# Shaping a minibinder against HigA

Our target was the killer suppression protein HigA from Bacillota, possibly just one domain of it. The site was a largely helical surface that mixed aromatic side chains with polar and charged ones, and the binder was a 94-residue minibinder. All structures and binding outcomes here came from computation, and nothing was measured.

Target sequence: MVVVGYGNNRTKKLCSDYKQARKLLGDLAAEKLFAALNFIENASTLNDVACFPAYHLHQLLGTQKDHFALDLGRKLGYRMTIKPDPPLSREDNNLDFNSKCSKVKCIIVVEVSNHYE

Starting binder: MEREFYASYRRGMFANLPEEERVEVLVRLARIVKRDIREVEERDRSSDEERREQRERVKRVLLRQFIVFVQYLREVGGDDDDDDYEIFEMALDD

Modelled complex:
């Protein structure tokens, strides 16, 4: 089971309090956010998330290459940004994507934001 | 080097909603998961054993989600079996 933590108090409240999520994001985005959080918590490793096409899990580039993102609904434009905890080693980061995600059993939610386009 | 790491709080996620709204939200979440299961099953056509195993793994996670949301619905409904049956049917009714 993947352990989910939060990088800051605002993100924790958003992801731990459905009333707050509904207030800030609206009904549809809050539903997608909480479904995604529950999916992750029921996953054996992050690779289960990688195997579910609906989330389009991918690693970010550049200065955020230690971060991953998943989509919370194509038309909603919201994205959840996460990072492994502990961070992936350089050796593990060189693995193929599915093997890399299989090493991750704890993630930190860094941000839930609207990156629609 | 301080990191704020907060453990997930599954049951408390809905604690700040009135009971009626908790039921409504949990029914909607169960419906989302049910739809996801159906879509994964409809797209399970690959003969590639690795892809098939990955899809079966995803379906198992989705089934765990569904059971969790149904269990939350039962807890909101208390010990009344008639409420449990109605809530379960609402979750299955698309």
């Amino acid at each position: 089971m993947v352990v989910v933590g939060y990088g800051n108090n605002r993100t924790k409240k958003l992801c731990s309090d459905y009333k707050q999520a509904r207030k800030l994001l609206g009904d549809l985005a809050a539903e997608k956010l909480f479904a995604a959080l529950n999916f992750i918590e029921n996953a054996s490793t992050l690779n289960d998330v990688a195997c579910f096409p609906a989330y389009h899990l991918h690693q970010l580039l550049g200065t955020q290459k230690d971060h991953f993102a998943l989509d919370l609904g194509r038309k909603l434009g919201y994205r959840m940004t996460i990072k492994p905890d502990p961070p992936l080693s350089r050796e593990d980061n060189n693995l193929d994507f599915n093997s890399k995600c299989s090493k991750v059993k704890c993630i930190i939610v860094v941000e839930v934001s609207n990156h629609y386009e | 080097m301080e990191r704020e790491f907060y453990a997930s709080y599954r049951r408390g996620m809905f604690a700040n909603l009135p009971e009626e709204e908790r039921v409504e939200v949990l029914v909607r979440l169960a419906r989302i998961v049910k739809r996801d299961i159906r879509e994964v099953e409809e797209r399970d056509r690959s003969s590639d054993e690795e892809r098939r195993e990955q899809r079966e793994r995803v379906k198992r996670v989705l089934l765990r989600q569904f059971i969790v949301f149904v269990q939350y619905l039962r807890e909101v409904g208390g010990d009344d079996d008639d409420d449990d049956y109605e809530i379960f049917e609402m979750a299955l009714d698309d």

A script chose the mutations, all in the binder. Each variant was built on, and compared with, the best so far: the working design.

## 1. p.Arg55Leu + p.Glu75Ile

Neither Arg55 nor Glu75, both in binder helix 3, had a steady contact with the target. The pair was predicted to leave the complex essentially unchanged. Leu55 and the binder's Arg43 now lay against target Pro53, while Ile75 found no partner. The added contact brought no evident benefit, and we kept the starting design.

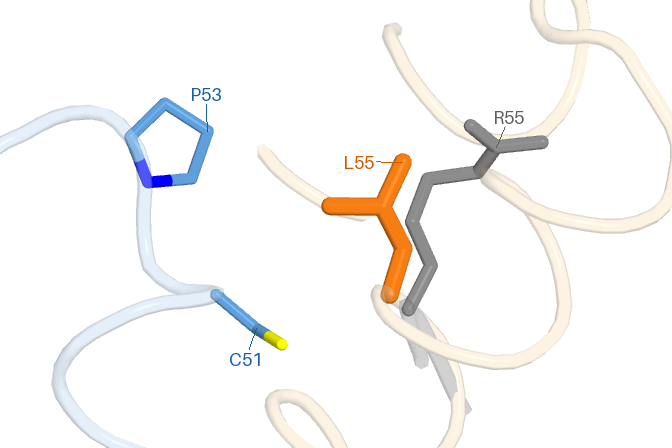
Close-up of p.Arg55Leu near target Cys51 and Pro53, with the old side chain gray, the new one orange and target residues blue. The close-ups each come from a single predicted structure, whose polar contacts are dashed; the text counts only contacts that most of the models share.

## 2. p.Tyr9Leu + p.Met13Pro + p.Val61Ala

Tyr9, in helix 1, had no lasting contact. Met13, in the following loop, touched target Ser16 and Phe34 and shared a backbone hydrogen bond with target Tyr18. Val61, in helix 3, nestled among target Phe39, Asn42, Ala43 and Asp48.

The predicted affinity trailed far behind the working design's, and no reliable pose emerged. Alanine could have left a cavity, or proline could have strained the loop; this variant could not distinguish them.

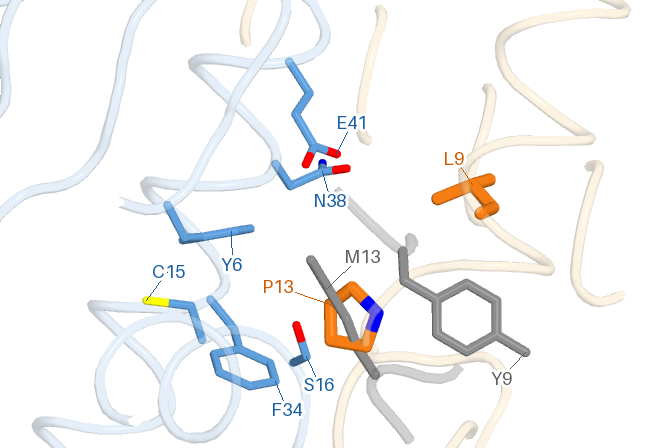
p.Met13Pro and p.Tyr9Leu near target Ser16, Phe34 and Asn38.

## 3. p.Met13Lys + p.Glu21Pro + p.Val58Lys

Besides Met13, this changed Glu21 in helix 2, salt-bridged to target Arg22, and Val58 in helix 3, seated against target Phe39, Cys51 and Phe52. Our model estimated that binding was greatly diminished, and it could not place the binder confidently. Burying lysine among hydrophobic residues was a plausible cost, as was trading a salt bridge for proline.

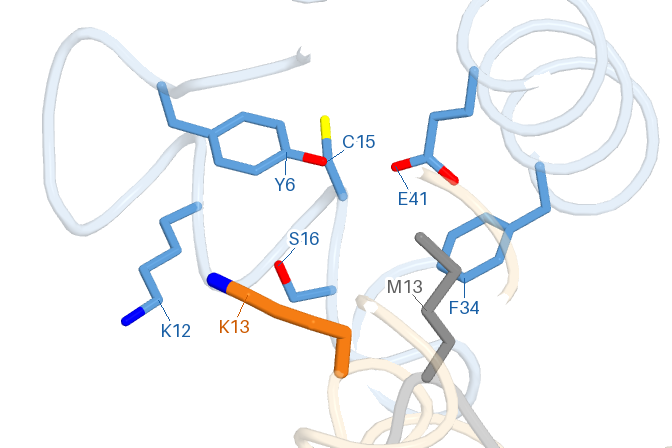
p.Met13Lys, laid onto the earlier design's pose, near target Cys15, Ser16 and Phe34.

## 4. p.Phe14Leu + p.Leu17Met + p.Arg57Asn

The binder's loop residues Phe14 and Leu17 both leaned on target Tyr18, also reaching target Phe34 and Lys19 respectively. Arg57, in helix 3, formed a salt bridge with target Asp48.

The mutations were predicted to destabilize the complex severely. Leu14 and Met17 held on to Tyr18 alone, and Asn57 only grazed Asp48. Thinner packing and the lost charge pair probably outweighed a new contact between binder Arg10 and target Asn38.

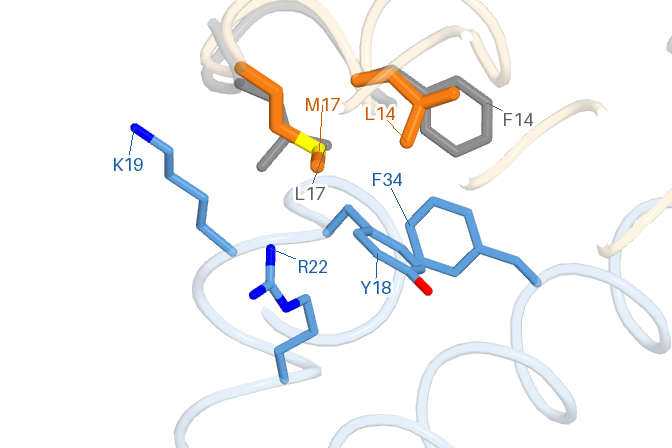
p.Leu17Met and p.Phe14Leu beside target Tyr18, Lys19 and Phe34.

## 5. p.Arg55Leu + p.Gln65Gly + p.Asp93Arg

Arg55 and the loop residue Asp93 had no steady partners. Gln65, in helix 3, lay against target Asn38 and Phe39 and hydrogen-bonded to the backbone of target Ala35.

The predicted affinity exceeded that of the working design, and we carried all three mutations forward. Gly65 made a backbone hydrogen bond to target Asn38, Leu55 and binder Arg43 met target Pro53, and Arg93 stayed unengaged. Since Leu55 had brought no gain in variant 1, glycine letting the helices sit closer was an attractive explanation, though it was not isolated.

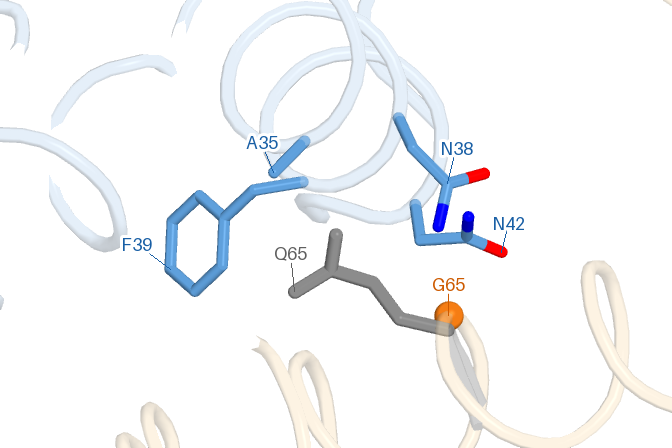
p.Gln65Gly facing target Ala35, Asn38 and Phe39.

## 6. p.Phe5Gln + p.Gln54Leu + p.Val58Leu

Phe5, in helix 1, just brushed target Gly5 and Tyr6. In helix 3, Gln54 touched target Cys51, and Val58 sat against target Phe39, Cys51 and Phe52.

Our model estimated a steep drop in binding. Gln5 remained marginal and Leu54 kept Cys51, but Leu58 exchanged Phe39 for target Asp48. Binder residues 29, 55 and 61 also lost contacts, suggesting that the larger leucine shifted the fit.

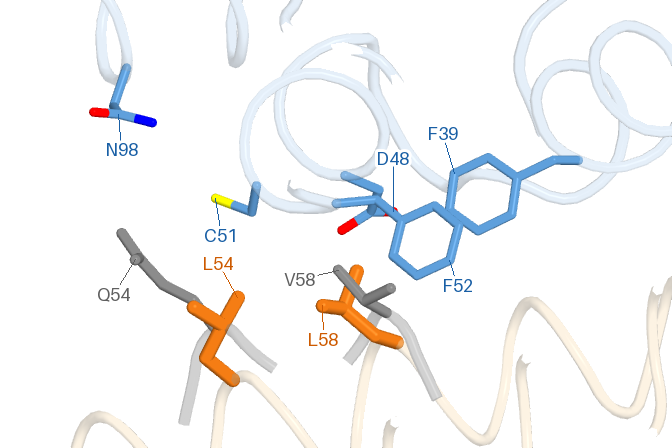
p.Val58Leu and p.Gln54Leu near target Phe39, Asp48, Cys51 and Phe52.

## 7. p.Tyr9Met + p.Arg35Lys

In the working design, Tyr9 touched target Ser16, while Arg35, in helix 2, had no steady partner. The complex was predicted to be about as stable as before. Met9 only skimmed target Glu41 and Lys35 remained free, so both positions appeared peripheral. Neither mutation was kept.

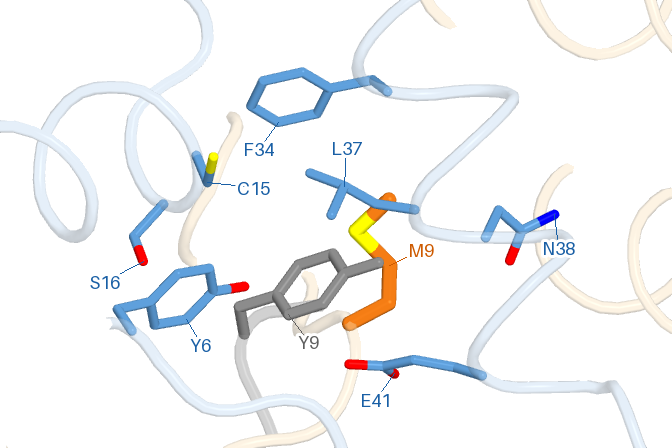
p.Tyr9Met near target Ser16, Asn38 and Glu41.

## 8. p.Leu29Tyr + p.Val61Tyr

Leu29, in helix 2, rested on target Glu31, Phe34 and Ala35, and Val61 filled its niche beside target Phe39 and Ala43. The predicted affinity fell far short of the working design's, with no trustworthy pose. One or both rings were probably too bulky for these close-fitting spots.

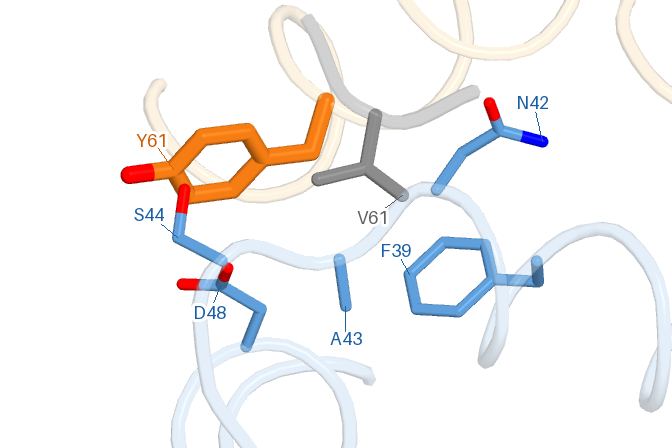
p.Val61Tyr among target Phe39, Asn42, Ala43 and Asp48.

## 9. p.Arg51Phe + p.Arg57Lys + p.Val68Ile

Along helix 3, Arg51 brushed target Cys51 and Pro53, Arg57 paired with target Asp48, and Val68 grazed target Asn38 and Asn42.

Our model estimated that these mutations diminished binding. Phe51 found no partner, Ile68 stayed marginal, and binder Leu55 left Pro53. Lys57 scarcely reached Asp48, suggesting that arginine's longer, forked side chain mattered beyond its charge.

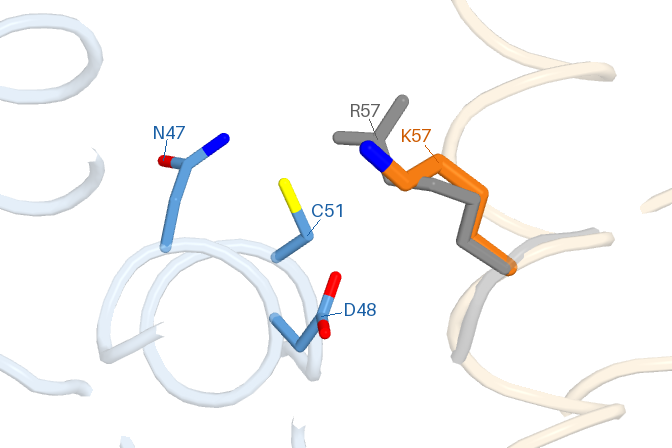
p.Arg57Lys beside target Asn47, Asp48 and Cys51.

## 10. p.Tyr6Leu + p.Val25Leu + p.Gly65His

The binder's Tyr6, in helix 1, hydrogen-bonded to target Asp85 and touched target Cys106. Val25, in helix 2, met target Tyr18, and Gly65 bonded to target Asn38.

The complex was predicted to be strongly destabilized, and its arrangement became uncertain. Histidine may have crowded the helices, although glutamine had once fitted there, and either leucine could have contributed.

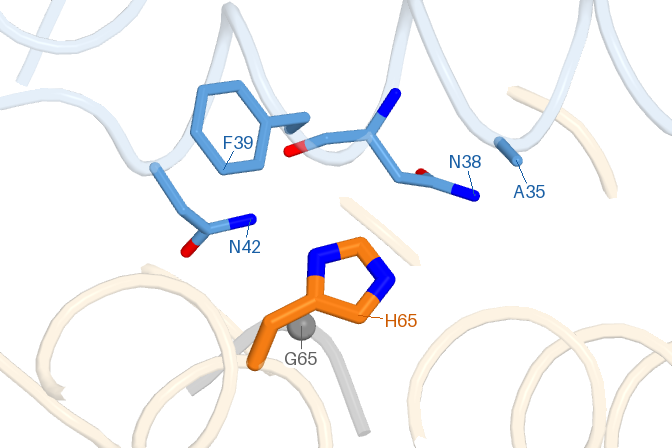
p.Gly65His facing target Ala35, Asn38 and Phe39.

## 11. p.Val61Ala + p.Leu62Phe

These helix 3 neighbors both pressed on target Phe39, with Leu62 also meeting target Phe52. The predicted affinity lay far below the working design's, and no convincing pose formed. Enlarging one residue apparently did not compensate for shrinking the other. Alanine at 61 had now appeared in two poorly faring variants.

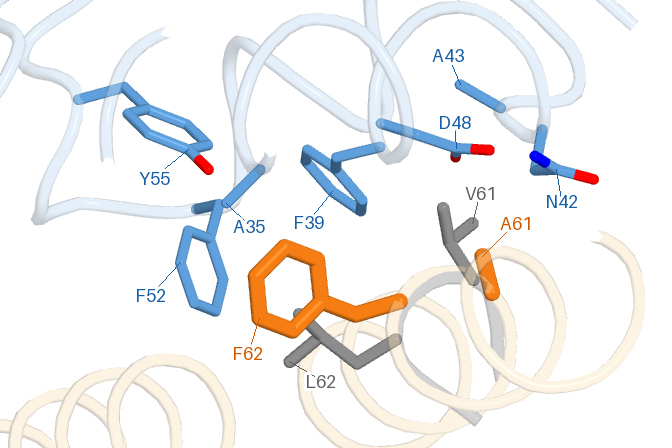
p.Val61Ala and p.Leu62Phe near target Phe39, Ala43 and Phe52.

## 12. p.Leu29Ile + p.Val68Ile

Leu29 spanned target Glu31, Phe34 and Ala35, whereas Val68 hardly reached target Asn38 and Asn42. Our model estimated weaker binding. Ile29, branched nearer the backbone, lost Phe34, which offered a likely reason. Ile68's contacts were unchanged, but it had also accompanied the decline in variant 9 and could not be cleared.

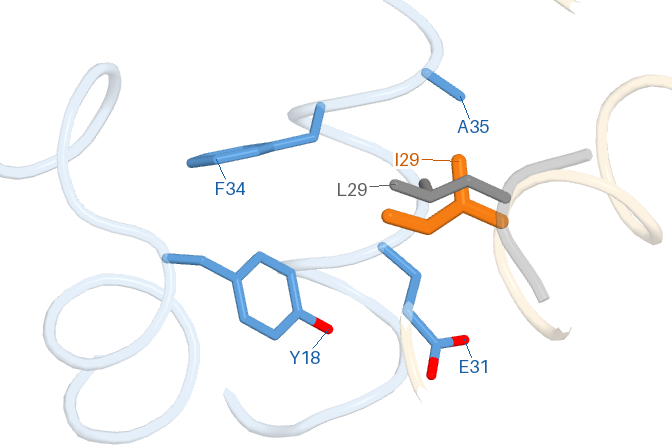
p.Leu29Ile beside target Glu31, Phe34 and Ala35.

## 13. p.Tyr9Leu + p.Met13Thr

Tyr9 and Met13 both touched target Ser16, and Met13 also engaged target Phe34 and the Tyr18 backbone. The pair was predicted to leave stability roughly unchanged and was not retained. Leu9 moved to target Asn38, and Thr13 preserved methionine's contacts, though binder Phe14 lost Phe34 and binder Leu29 lost target Ala35. A backbone bond requires no particular side chain, which may explain the tolerance.

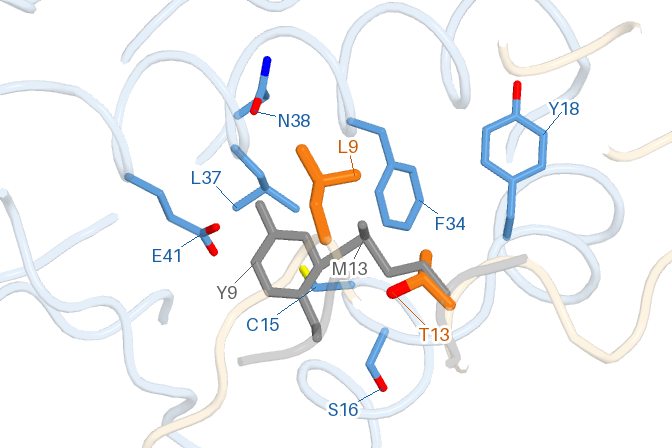
p.Met13Thr and p.Tyr9Leu near target Ser16, Tyr18, Phe34 and Asn38.

## 14. p.Leu29Gln + p.Val58Ser + p.Val61Ala

Leu29 covered target Glu31, Phe34 and Ala35, while both valines bore on target Phe39 and its surroundings. The predicted affinity trailed the working design's by a wide margin.

Gln29 hydrogen-bonded to Glu31 and Ser58 to the backbone of target Asp48, and binder Asp36 gained a salt bridge to target Lys32. However, Ser58 lost Phe39, Ala61 touched only Phe39, and binder Gly65 lost its bond. The new polar contacts seemingly could not replace hydrophobic packing.

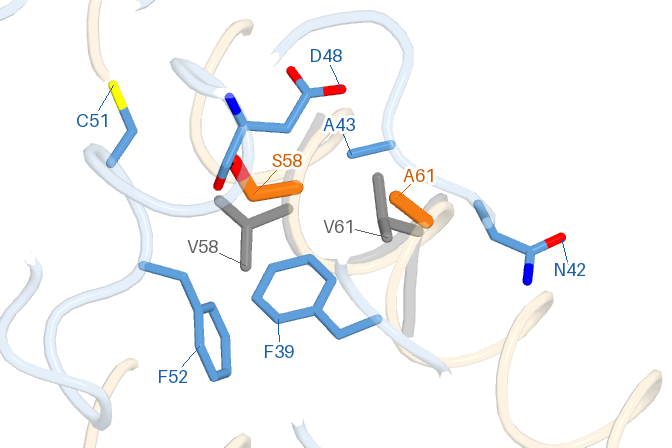
p.Val58Ser and p.Val61Ala near target Phe39, Asp48 and Phe52.

## 15. p.Phe14Tyr + p.Arg43Gln + p.Val58Ser

Phe14 lay against target Tyr18 and Phe34. Arg43, in helix 2, touched target Pro53 near the like-charged target Arg74, and Val58 met target Phe39, Cys51 and Phe52.

Our model estimated a large loss of binding. Tyr14 only grazed Phe34, Gln43 disengaged, and Ser58 kept just a hydrogen bond to the target's Asp48 backbone. Helix 2 gained contacts, but the binder's loop lost its hydrogen bonds to target Asp17 and Tyr18. Hydroxyl groups probably suited neither hydrophobic patch.

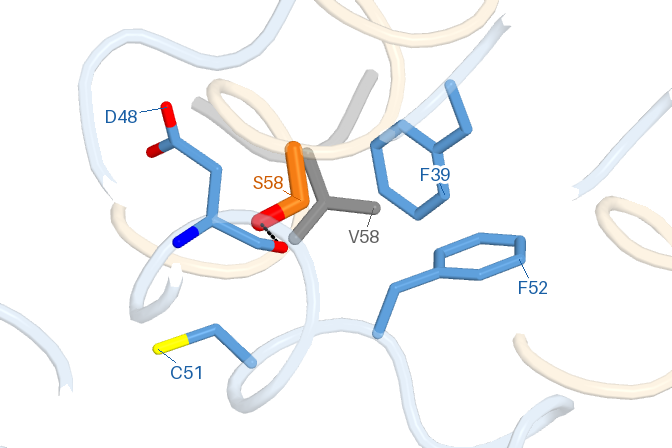
p.Val58Ser among target Phe39, Asp48, Cys51 and Phe52.

## 16. p.Arg3Lys + p.Met13His

Arg3, in helix 1, brushed target Cys106, and Met13 engaged target Ser16, Tyr18 and Phe34. Stability was predicted to stay about level, so the working design stood. Lys3 had no steady contact, and His13 reproduced methionine's interactions, again suggesting that backbone placement mattered most there.

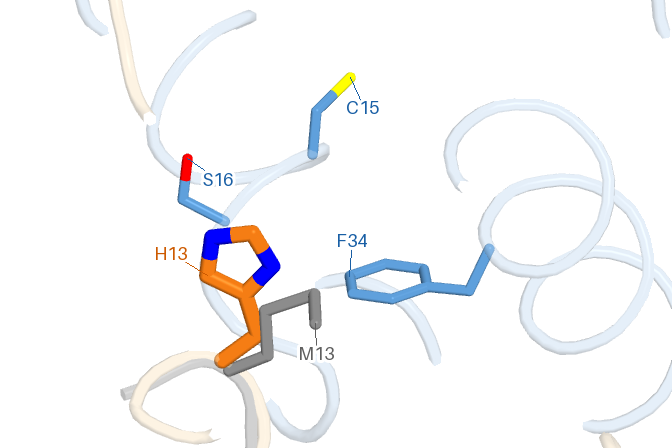
p.Met13His beside target Cys15, Ser16 and Phe34.

## 17. p.Met13Pro + p.Ser47Ala

Met13 held those same contacts, while Ser47, in the loop before helix 3, had none. The predicted affinity surpassed the working design's, and both mutations were carried forward.

Pro13 retained every interaction, including the backbone bond to target Tyr18, and Ala47 stayed unengaged, so contacts did not explain the gain. Proline may have stiffened the loop in a useful shape, but it was not isolated. With Leu9 and Pro13 each tolerated on this later background, Ala61 became the main suspect in variant 2.

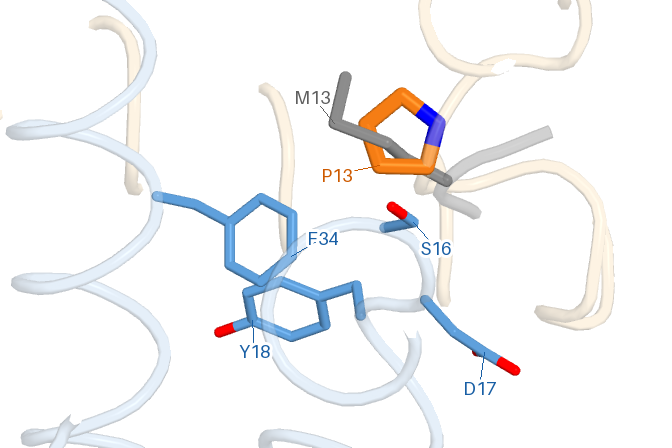
p.Met13Pro beside target Ser16, Asp17, Tyr18 and Phe34.

## 18. p.Arg28Tyr + p.Val40Met + p.Arg64Thr

In helix 2, Arg28 formed a salt bridge with target Glu31, and Val40 touched target Phe52. Arg64, in helix 3, lay along target Met1 and Asn42, hydrogen-bonding to the latter's backbone.

Our model estimated sharply diminished binding and found no dependable pose. Losing the arginines' polar contacts was a plausible cause, though methionine might also have crowded Phe52.

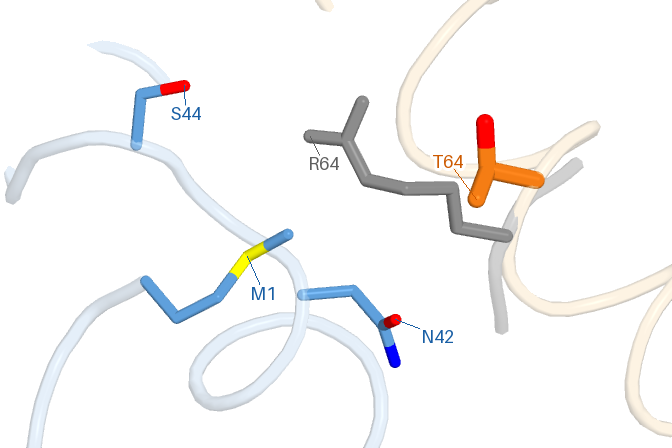
p.Arg64Thr near target Met1, Asn42 and Ser44.

## What the predictions favored

The best design was variant 17, carrying p.Met13Pro + p.Ser47Ala + p.Arg55Leu + p.Gln65Gly + p.Asp93Arg. It had a confidently modelled interface and far better predicted binding than the start.

Final binder: MEREFYASYRRGPFANLPEEERVEVLVRLARIVKRDIREVEERDRSADEERREQLERVKRVLLRGFIVFVQYLREVGGDDDDDDYEIFEMALRD

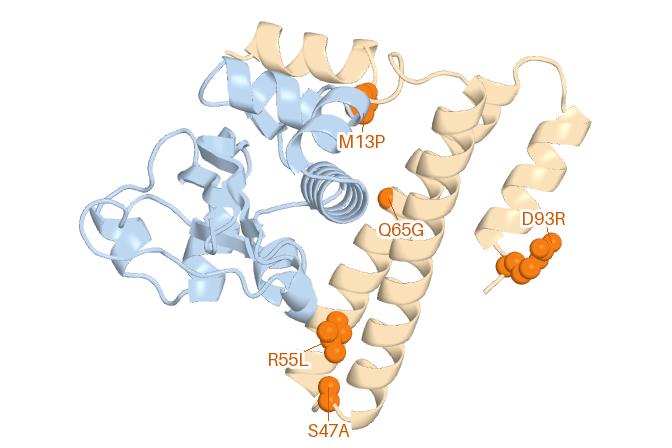
The whole final complex, with the target pale blue, the binder pale orange and side chains that differ from the start as orange spheres.

Because mutations came in groups, preferences at single positions remained inferences. Around target Phe39 and Phe52, the predictions favored closely fitted aliphatic residues: binder Val58, Val61 and Leu62, with glycine at 65 beside target Asn38. Around target Tyr18 and Phe34, they favored binder Phe14, Leu17, Val25 and Leu29. Binder position 13 accepted several side chains that preserved its backbone bond, with proline in the best design.

At the rim, they favored long binder arginines at 28, 57 and 64, facing target Glu31, Asp48 and Asn42, and binder Glu21 opposite target Arg22. Binder positions 3, 9 and 35 appeared flexible. The changes to avoid, by these predictions, were enlarging or shrinking the core side chains, breaking the rim's salt bridges, and trading hydrophobic packing for hydrogen bonds.